Researcher: The target is YbiH, a TetR-family transcriptional regulator from Enterobacteriaceae, with this sequence: MPIFLAKGEKFRPHAEKAERLFSQPAPDRDAIRELILLACKNMIMLLTQEDTVNLSKFISREQLSPTSAYQLVHEQVIDPLHTHLTRLVAAYTGCDANDTRMILHTHALLGEVLAFRLGKETILLRTGWPQFDEEKAELIYQTVTCHIDLILHGLTQRSLD

The starting design is a 65-residue minibinder: SQEELAAIKKKRIDAFIRKALREGKISPSTAKFLLRQSPVFFKLAAMLPPTPEDENIDEYVAKIE

This is the structural model for those sequences.
């Protein structure tokens, strides 16, 4: 235990908290919400930086004309991330994470984040911002948080039906 | 930490990219591009639980060589 615990401390963050929640029959929704929002914040902060533009261009092109390069990225990164977020949303709403509806809701929720990467130039022109910086990324996060809370609330009301 | 987990996942995924190149599944230019992007992916992937390969990263990398 001591040697694994030392290595476990290196892997403790979001992933450890999520696995603890997934092991519970009725996990705390506020804790699940916190993890969903933290994931969205990390994506927003990363995607608003200029050094991620070439990756975003690659991913966008691959959606229209997929190659074996995208299959590798999907299998190693995108699928596990999308699956993880689907597990969080499903746990929040009390639904099966393998339900196609949960997969689609999660995908649409990710659209809240991705809109600011894919529509970046439109937002810069509409706001007059010269670029995204840390302050602007925080404003984007606050906007997305508001939308995600409304979506999660609405999904929970429907699942109680 | 998420930074430590991201670094481990980077090693695993970089090894997988190099394997895909050796097996002819991607071109050299594609492999170079993907290796340059891997630090970004792995900051996001640090939210994910470690895979068995992540938990034994040095052993996995040695096998992939």
């Amino acid at each position: 235990m001591p040697i694994f615990l030392a290595k476990g401390e290196k892997f403790r963050p979001h992933a450890e908290k999520a696995e603890r929640l997934f092991s519970q029959p009725a996990p705390d929704r506020d804790a699940i919400r916190e993890l969903i929002l933290l994931a969205c914040k990390n994506m927003i902060m990363l995607l608003t930086q200029e050094d991620t533009v070439n990756l975003s261009k690659f991913i966008s092109r691959e959606q229209l004309s997929p190659t074996s390069a995208y299959q590798l990225v999907h299998e190693q990164v995108i699928d596990p991330l999308h699956t993880h977020l689907t597990r969080l949303v499903a746990a929040y709403t009390g639904c099966d994470a393998n339900d196609t509806r949960m997969i689609l809701h999660t995908h649409a929720l990710l659209g809240e984040v991705l809109a600011f990467r894919l529509g970046k130039e439109t937002i810069l022109l509409r706001t007059g911002w010269p670029q995204f910086d840390e302050e602007k990324a925080e404003l984007i996060y606050q906007t997305v948080t508001c939308h995600i809370d409304l979506i999660l609330h609405g999904l929970t009301q429907r699942s109680l039906d | 930490s998420q930074e430590e987990l991201a670094a481990i996942k980077k090693k695993r995924i970089d090894a997988f990219i190099r394997k895909a190149l050796r097996e002819g599944k991607i071109s050299p230019s594609t492999a170079k591009f993907l290796l340059r992007q891997s630090p970004v992916f792995f900051k996001l992937a640090a939210m994910l639980p470690p895979t068995p390969e992540d938990e034994n990263i040095d052993e996995y990398v040695a096998k992939i060589e």

Where do they meet?

Modeller: On a mostly helical, largely hydrophobic surface. The binder's second helix lies against target M43, L46, L55, F58, V73, V77 and L81, while its first helix reaches target F11, L72 and Q76. All structures and binding outcomes here are computed, not measured.

Researcher: Each trial builds on the running best, initially the starting design. How do the binder mutations F41Y and L44P fare together?

Modeller: The pair scores far below the start. Binder F41 originally rests on target L55, V73 and V77, and binder L44 on target M43, L46 and L81. The variant cannot be placed reliably, so its contacts are unknown. Proline may disrupt the second helix, and tyrosine may bury an unpaired hydroxyl, but the effects cannot be separated.

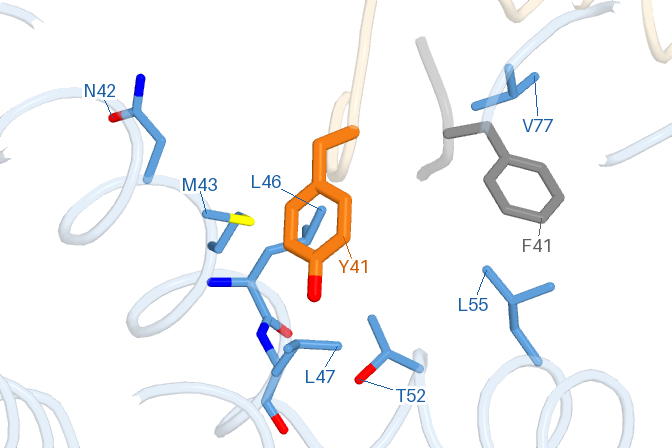
F41Y is laid onto the earlier pose near target L55 and V77, with the old side chain gray, the new one orange and target residues blue. Throughout, dashed lines are the polar contacts of just the one model drawn; the text follows the consensus of the predictions, so the two can differ.

Researcher: What about L5D with L34K?

Modeller: This is a far poorer predicted binder than the start, with no dependable pose. Beforehand, L5 in the first helix touches target F11, and L34 in the second touches target F58. Charged groups probably suit those aromatic partners badly, though either mutation could account for the drop.

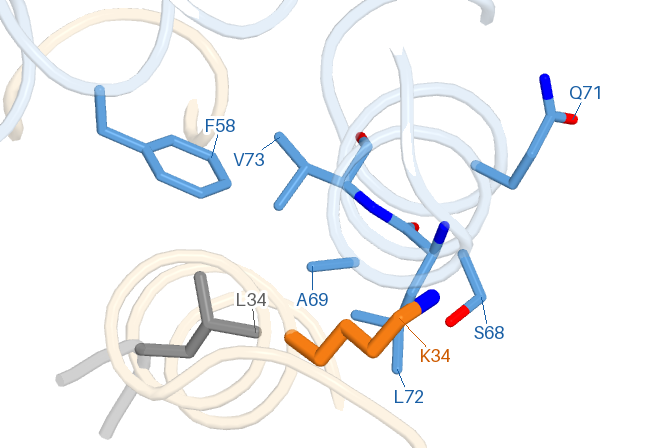
L34K is overlaid on the earlier pose near target F58, A69 and L72.

Researcher: And A20Y, in the first helix?

Modeller: It scores above the start and becomes the running best. Alanine only grazes target L72, whereas tyrosine lies against target S68 and L72 and hydrogen-bonds to target E75. The pose shifts, costing binder K25 its backbone hydrogen bond to target S68 and binder K43 its contact with target L46. Covering underused surface seems to outweigh those losses.

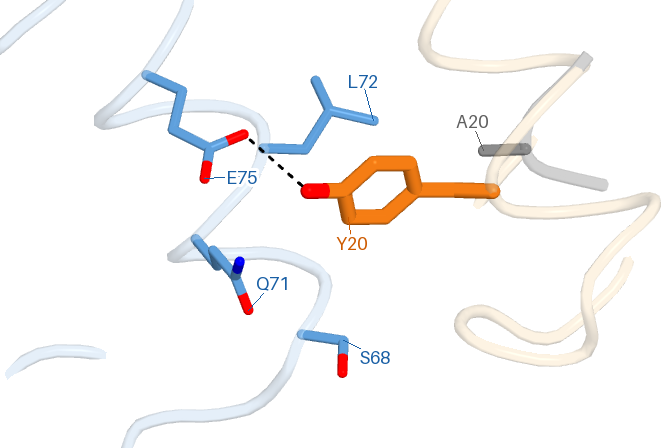
A20Y is shown beside target S68, L72 and E75.

Researcher: With Y20 carried forward, what does S29D do?

Modeller: It scores level with the running best and is not kept. Neither serine nor aspartate holds a steady target contact from this spot in the second helix, which may be why the charge matters little. Elsewhere, binder V40 loses touch with target L46.

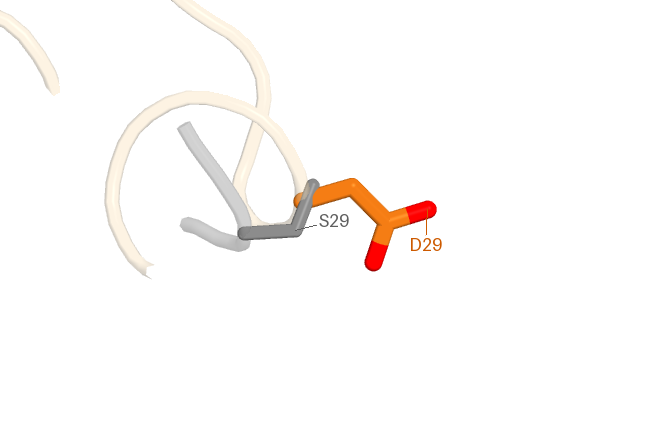
S29D is shown with no target residue near enough to draw.

Researcher: How does Y20R compare?

Modeller: It is predicted to bind more weakly, so tyrosine stays. Arginine still touches target L72 and forms a salt bridge with target E75, and binder K25 regains its backbone hydrogen bond. However, the ring's packing against target S68 is gone. A broad, rigid side chain appears more useful here than a complementary charge.

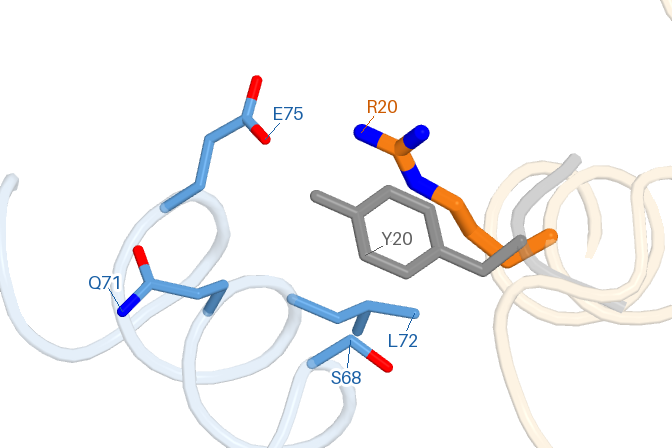
Y20R appears with target S68, L72 and E75.

Researcher: What happens with Q2Y, at the beginning of the first helix?

Modeller: Predicted binding is about the same, and the mutation is left out. Glutamine brushes target P13 and E16. Tyrosine settles onto that proline, and binder P49 reaches target E19, but these peripheral additions bring no evident benefit.

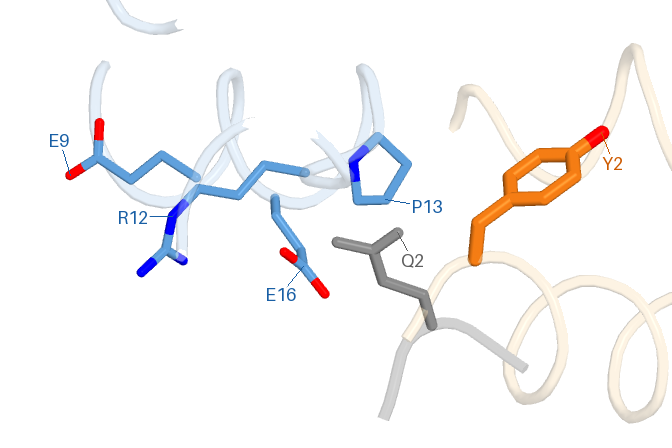
Q2Y is drawn near target P13 and E16.

Researcher: And Q2W together with L44F?

Modeller: They roughly tie with the running best, so neither is kept. Tryptophan spreads over target G8, F11 and R12 and hydrogen-bonds to the glycine's backbone. Binder L44 touches target L46 and V77 in the running best, while phenylalanine meets target M43, L46, L47 and L81. Nearby binder residues both gain and lose contacts. The two mutations could each be neutral or could offset one another.

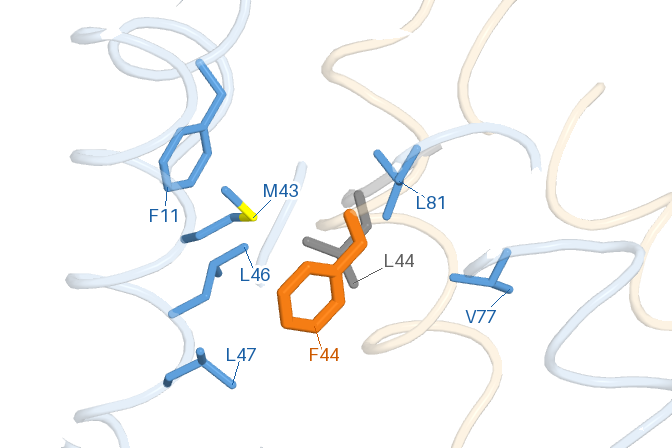
L44F sits among target M43, L46, L47 and L81.

Researcher: What does F41L do in the second helix?

Modeller: It gives a better predicted binder, and the running best now carries A20Y and F41L. Leucine touches the same target residues as phenylalanine: L55, V73 and V77. Meanwhile, binder M47 gains target M43 and binder P49 gains target E19. A smaller hydrophobic side chain may let the helix sit more comfortably.

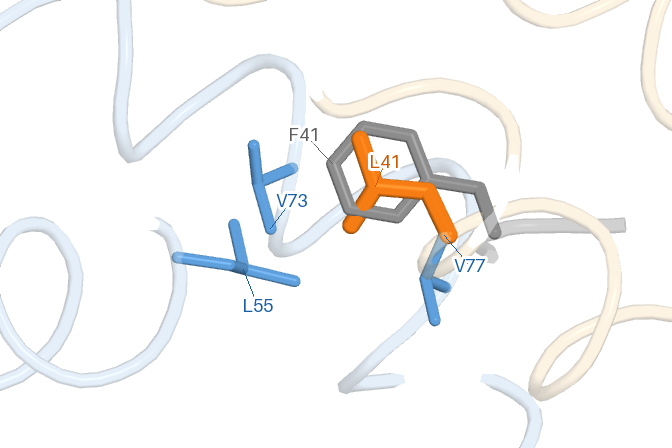
F41L faces target L55, V73 and V77.

Researcher: On that background, what about L44W?

Modeller: It scores below the running best, so leucine remains. Tryptophan keeps target L46 and trades target V77 for L47 and L81. Binder P49 gains target H84, but binder V40 loses target L46, binder L41 loses target V73, and binder M47 loses a backbone hydrogen bond to target A15. The bulky indole may push its neighbours out of place.

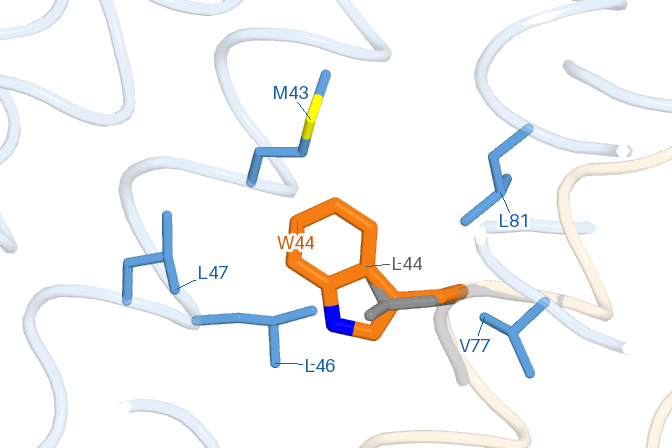
L44W is shown with target L46, L47, V77 and L81.

Researcher: How do F42A and L48V fare together?

Modeller: The variant is predicted to bind more tightly, and both mutations join the running best. Position 42, in the second helix, has no steady target contact either way. In the following loop, valine touches target P80, L81 and H84, just as leucine does. Farther off, binder E4 gains a salt bridge with target K10 and binder L5 and I8 meet target F11, while contacts with target A15 and E19 disappear. The smaller side chains may allow a subtle repositioning, but neither can be credited alone.

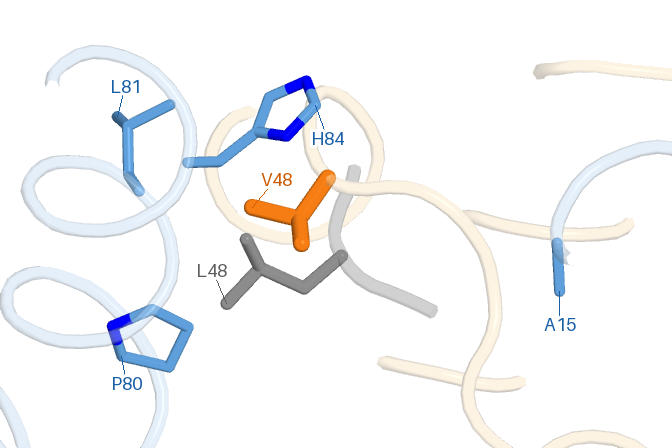
L48V lies beside target P80, L81 and H84.

Researcher: What about F16H with Y20F?

Modeller: The pair scores about even with the running best and is not adopted. In the first helix, histidine preserves phenylalanine's packing on target L72 and Q76 and adds a hydrogen bond to the latter. Binder F20 covers target S68, Q71 and L72 but lacks tyrosine's hydrogen bond to target E75. Binder E4 also loses its salt bridge. The preserved ring packing may matter more than these polar exchanges.

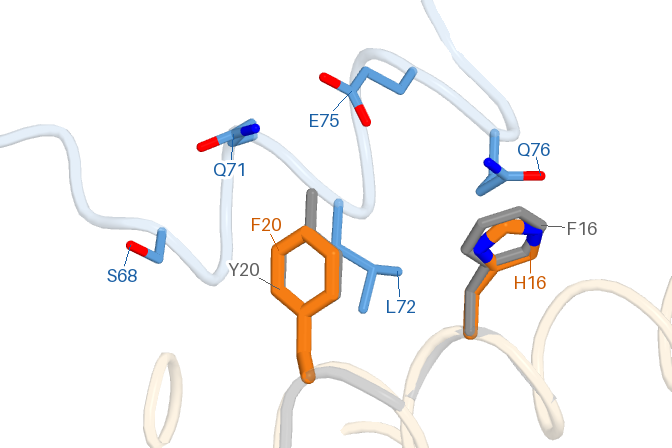
Y20F and F16H appear with target S68, Q71, L72, E75 and Q76.

Researcher: And L5Y?

Modeller: Predicted binding hardly moves, and leucine stays. Tyrosine rests on target A15 instead of F11. Binder I8 and P50 also leave target F11, and binder E4's salt bridge breaks. New contacts with target P13, A39 and L81 may compensate.

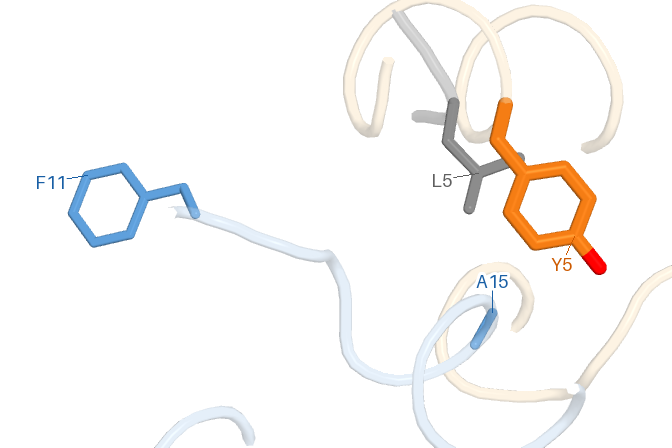
L5Y is drawn with target F11 and A15.

Researcher: What does S1D do at the binder's tip?

Modeller: It scores on a par with the running best, which stands. Serine has no steady partner, while aspartate touches target K10 and forms a salt bridge with it. An ion pair at a chain end probably earns little because it competes with water and restricts a mobile residue.

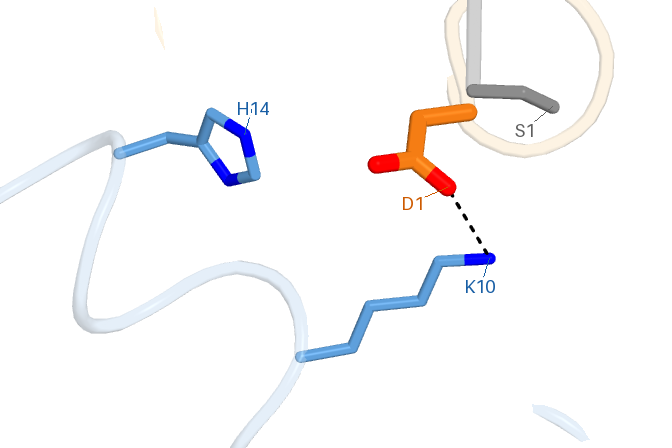
S1D is shown near target K10 and H14.

Researcher: How about V40R with E55W?

Modeller: The result is a comparable predicted binder, and neither is carried forward. In the second helix, valine contacts target L46, T52 and L55. Arginine keeps the threonine and engages target D51 through packing, a salt bridge and a hydrogen bond to its backbone. Binder E55, in a loop, touches target F11 and hydrogen-bonds to the backbone of target R12. Tryptophan instead lies on target G8 and R12, with a backbone hydrogen bond to the glycine. Gains and losses may balance.

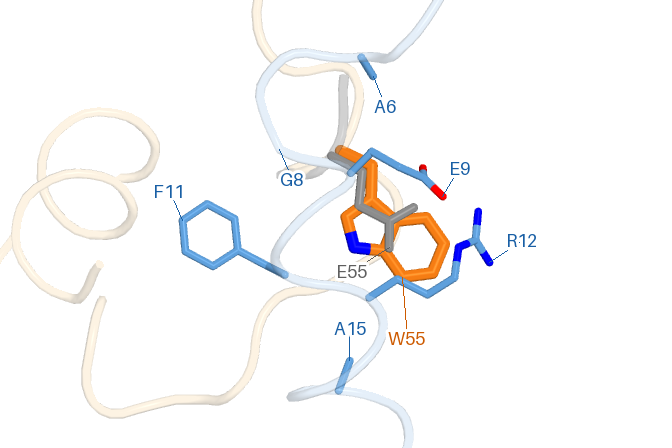
E55W appears beside target G8, F11 and R12.

Researcher: What does Y20F do by itself?

Modeller: It scores much like the running best, so Y20 is retained. Phenylalanine keeps target S68 and L72, adds target Q71 and gives up the hydrogen bond to target E75. Since alanine and arginine both score below tyrosine, the aromatic ring is probably the useful part.

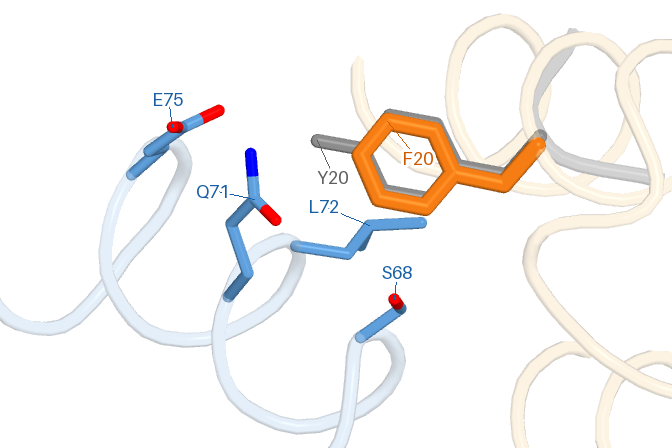
Y20F is drawn against target S68, Q71, L72 and E75.

Researcher: And R12S, in the binder's first helix?

Modeller: Predicted binding is essentially unchanged, and arginine stays. Its hydrogen bond to target Q76 disappears and serine finds no steady partner, which suggests that the bond contributes little.

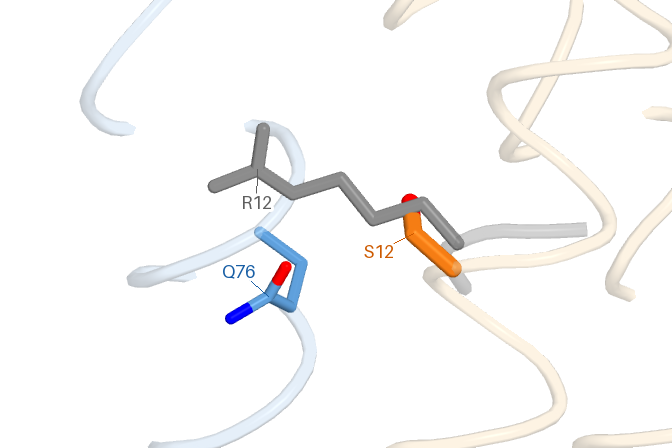
Binder R12S is shown with target Q76.

Researcher: What about Q37S, in the second helix?

Modeller: It scores about the same and is not kept. Glutamine leans on target L55, which the shorter serine scarcely reaches, so this contact looks dispensable.

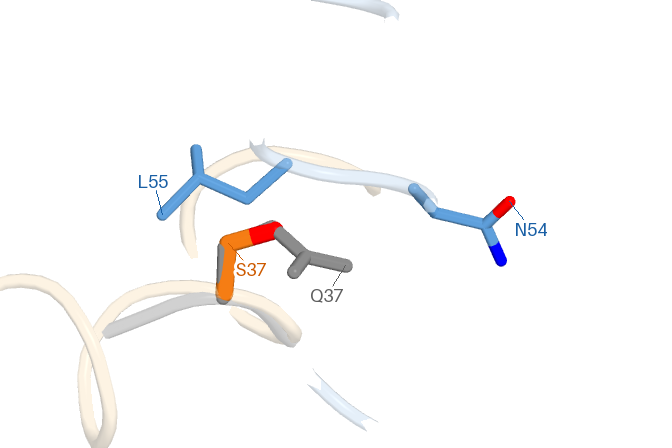
Q37S appears near target N54 and L55.

Researcher: Which design is best overall?

Modeller: The one carrying A20Y, F41L, F42A and L48V. It scores far above the start and has a confidently predicted interface. Its sequence is: SQEELAAIKKKRIDAFIRKYLREGKISPSTAKFLLRQSPVLAKLAAMVPPTPEDENIDEYVAKIE

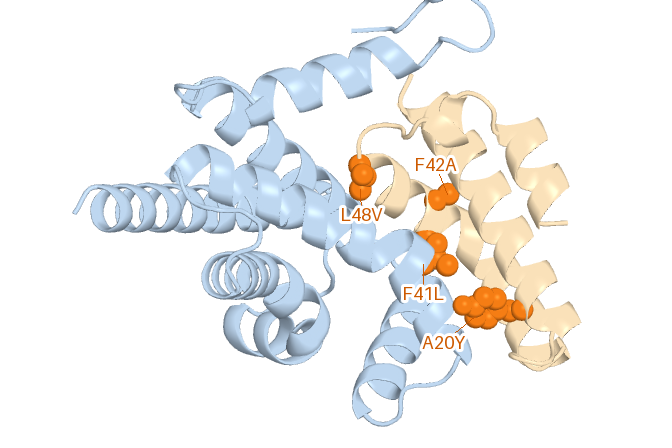
The whole final complex shows the target in pale blue, the binder in pale orange and the side chains that differ from the start as orange spheres.

Researcher: What does this target want from a binder?

Modeller: The predictions favor a hydrophobic face with well-matched side-chain sizes. That means an aromatic ring at binder position 20 over target S68 and L72, leucine at 41 against target L55, V73 and V77, and leucine, or possibly phenylalanine, at 44 beside target L46. They also favor alanine at 42 paired with valine at 48, the latter on target P80, L81 and H84.

They disfavor alanine or arginine at 20 and tryptophan at 44. Charges at 5 and 34, and tyrosine at 41 with proline at 44, fare far worse, though that evidence comes only from pairs. Adding a peripheral salt bridge or removing a single hydrogen bond changes predicted binding little, so the fit of the central packing appears to matter most.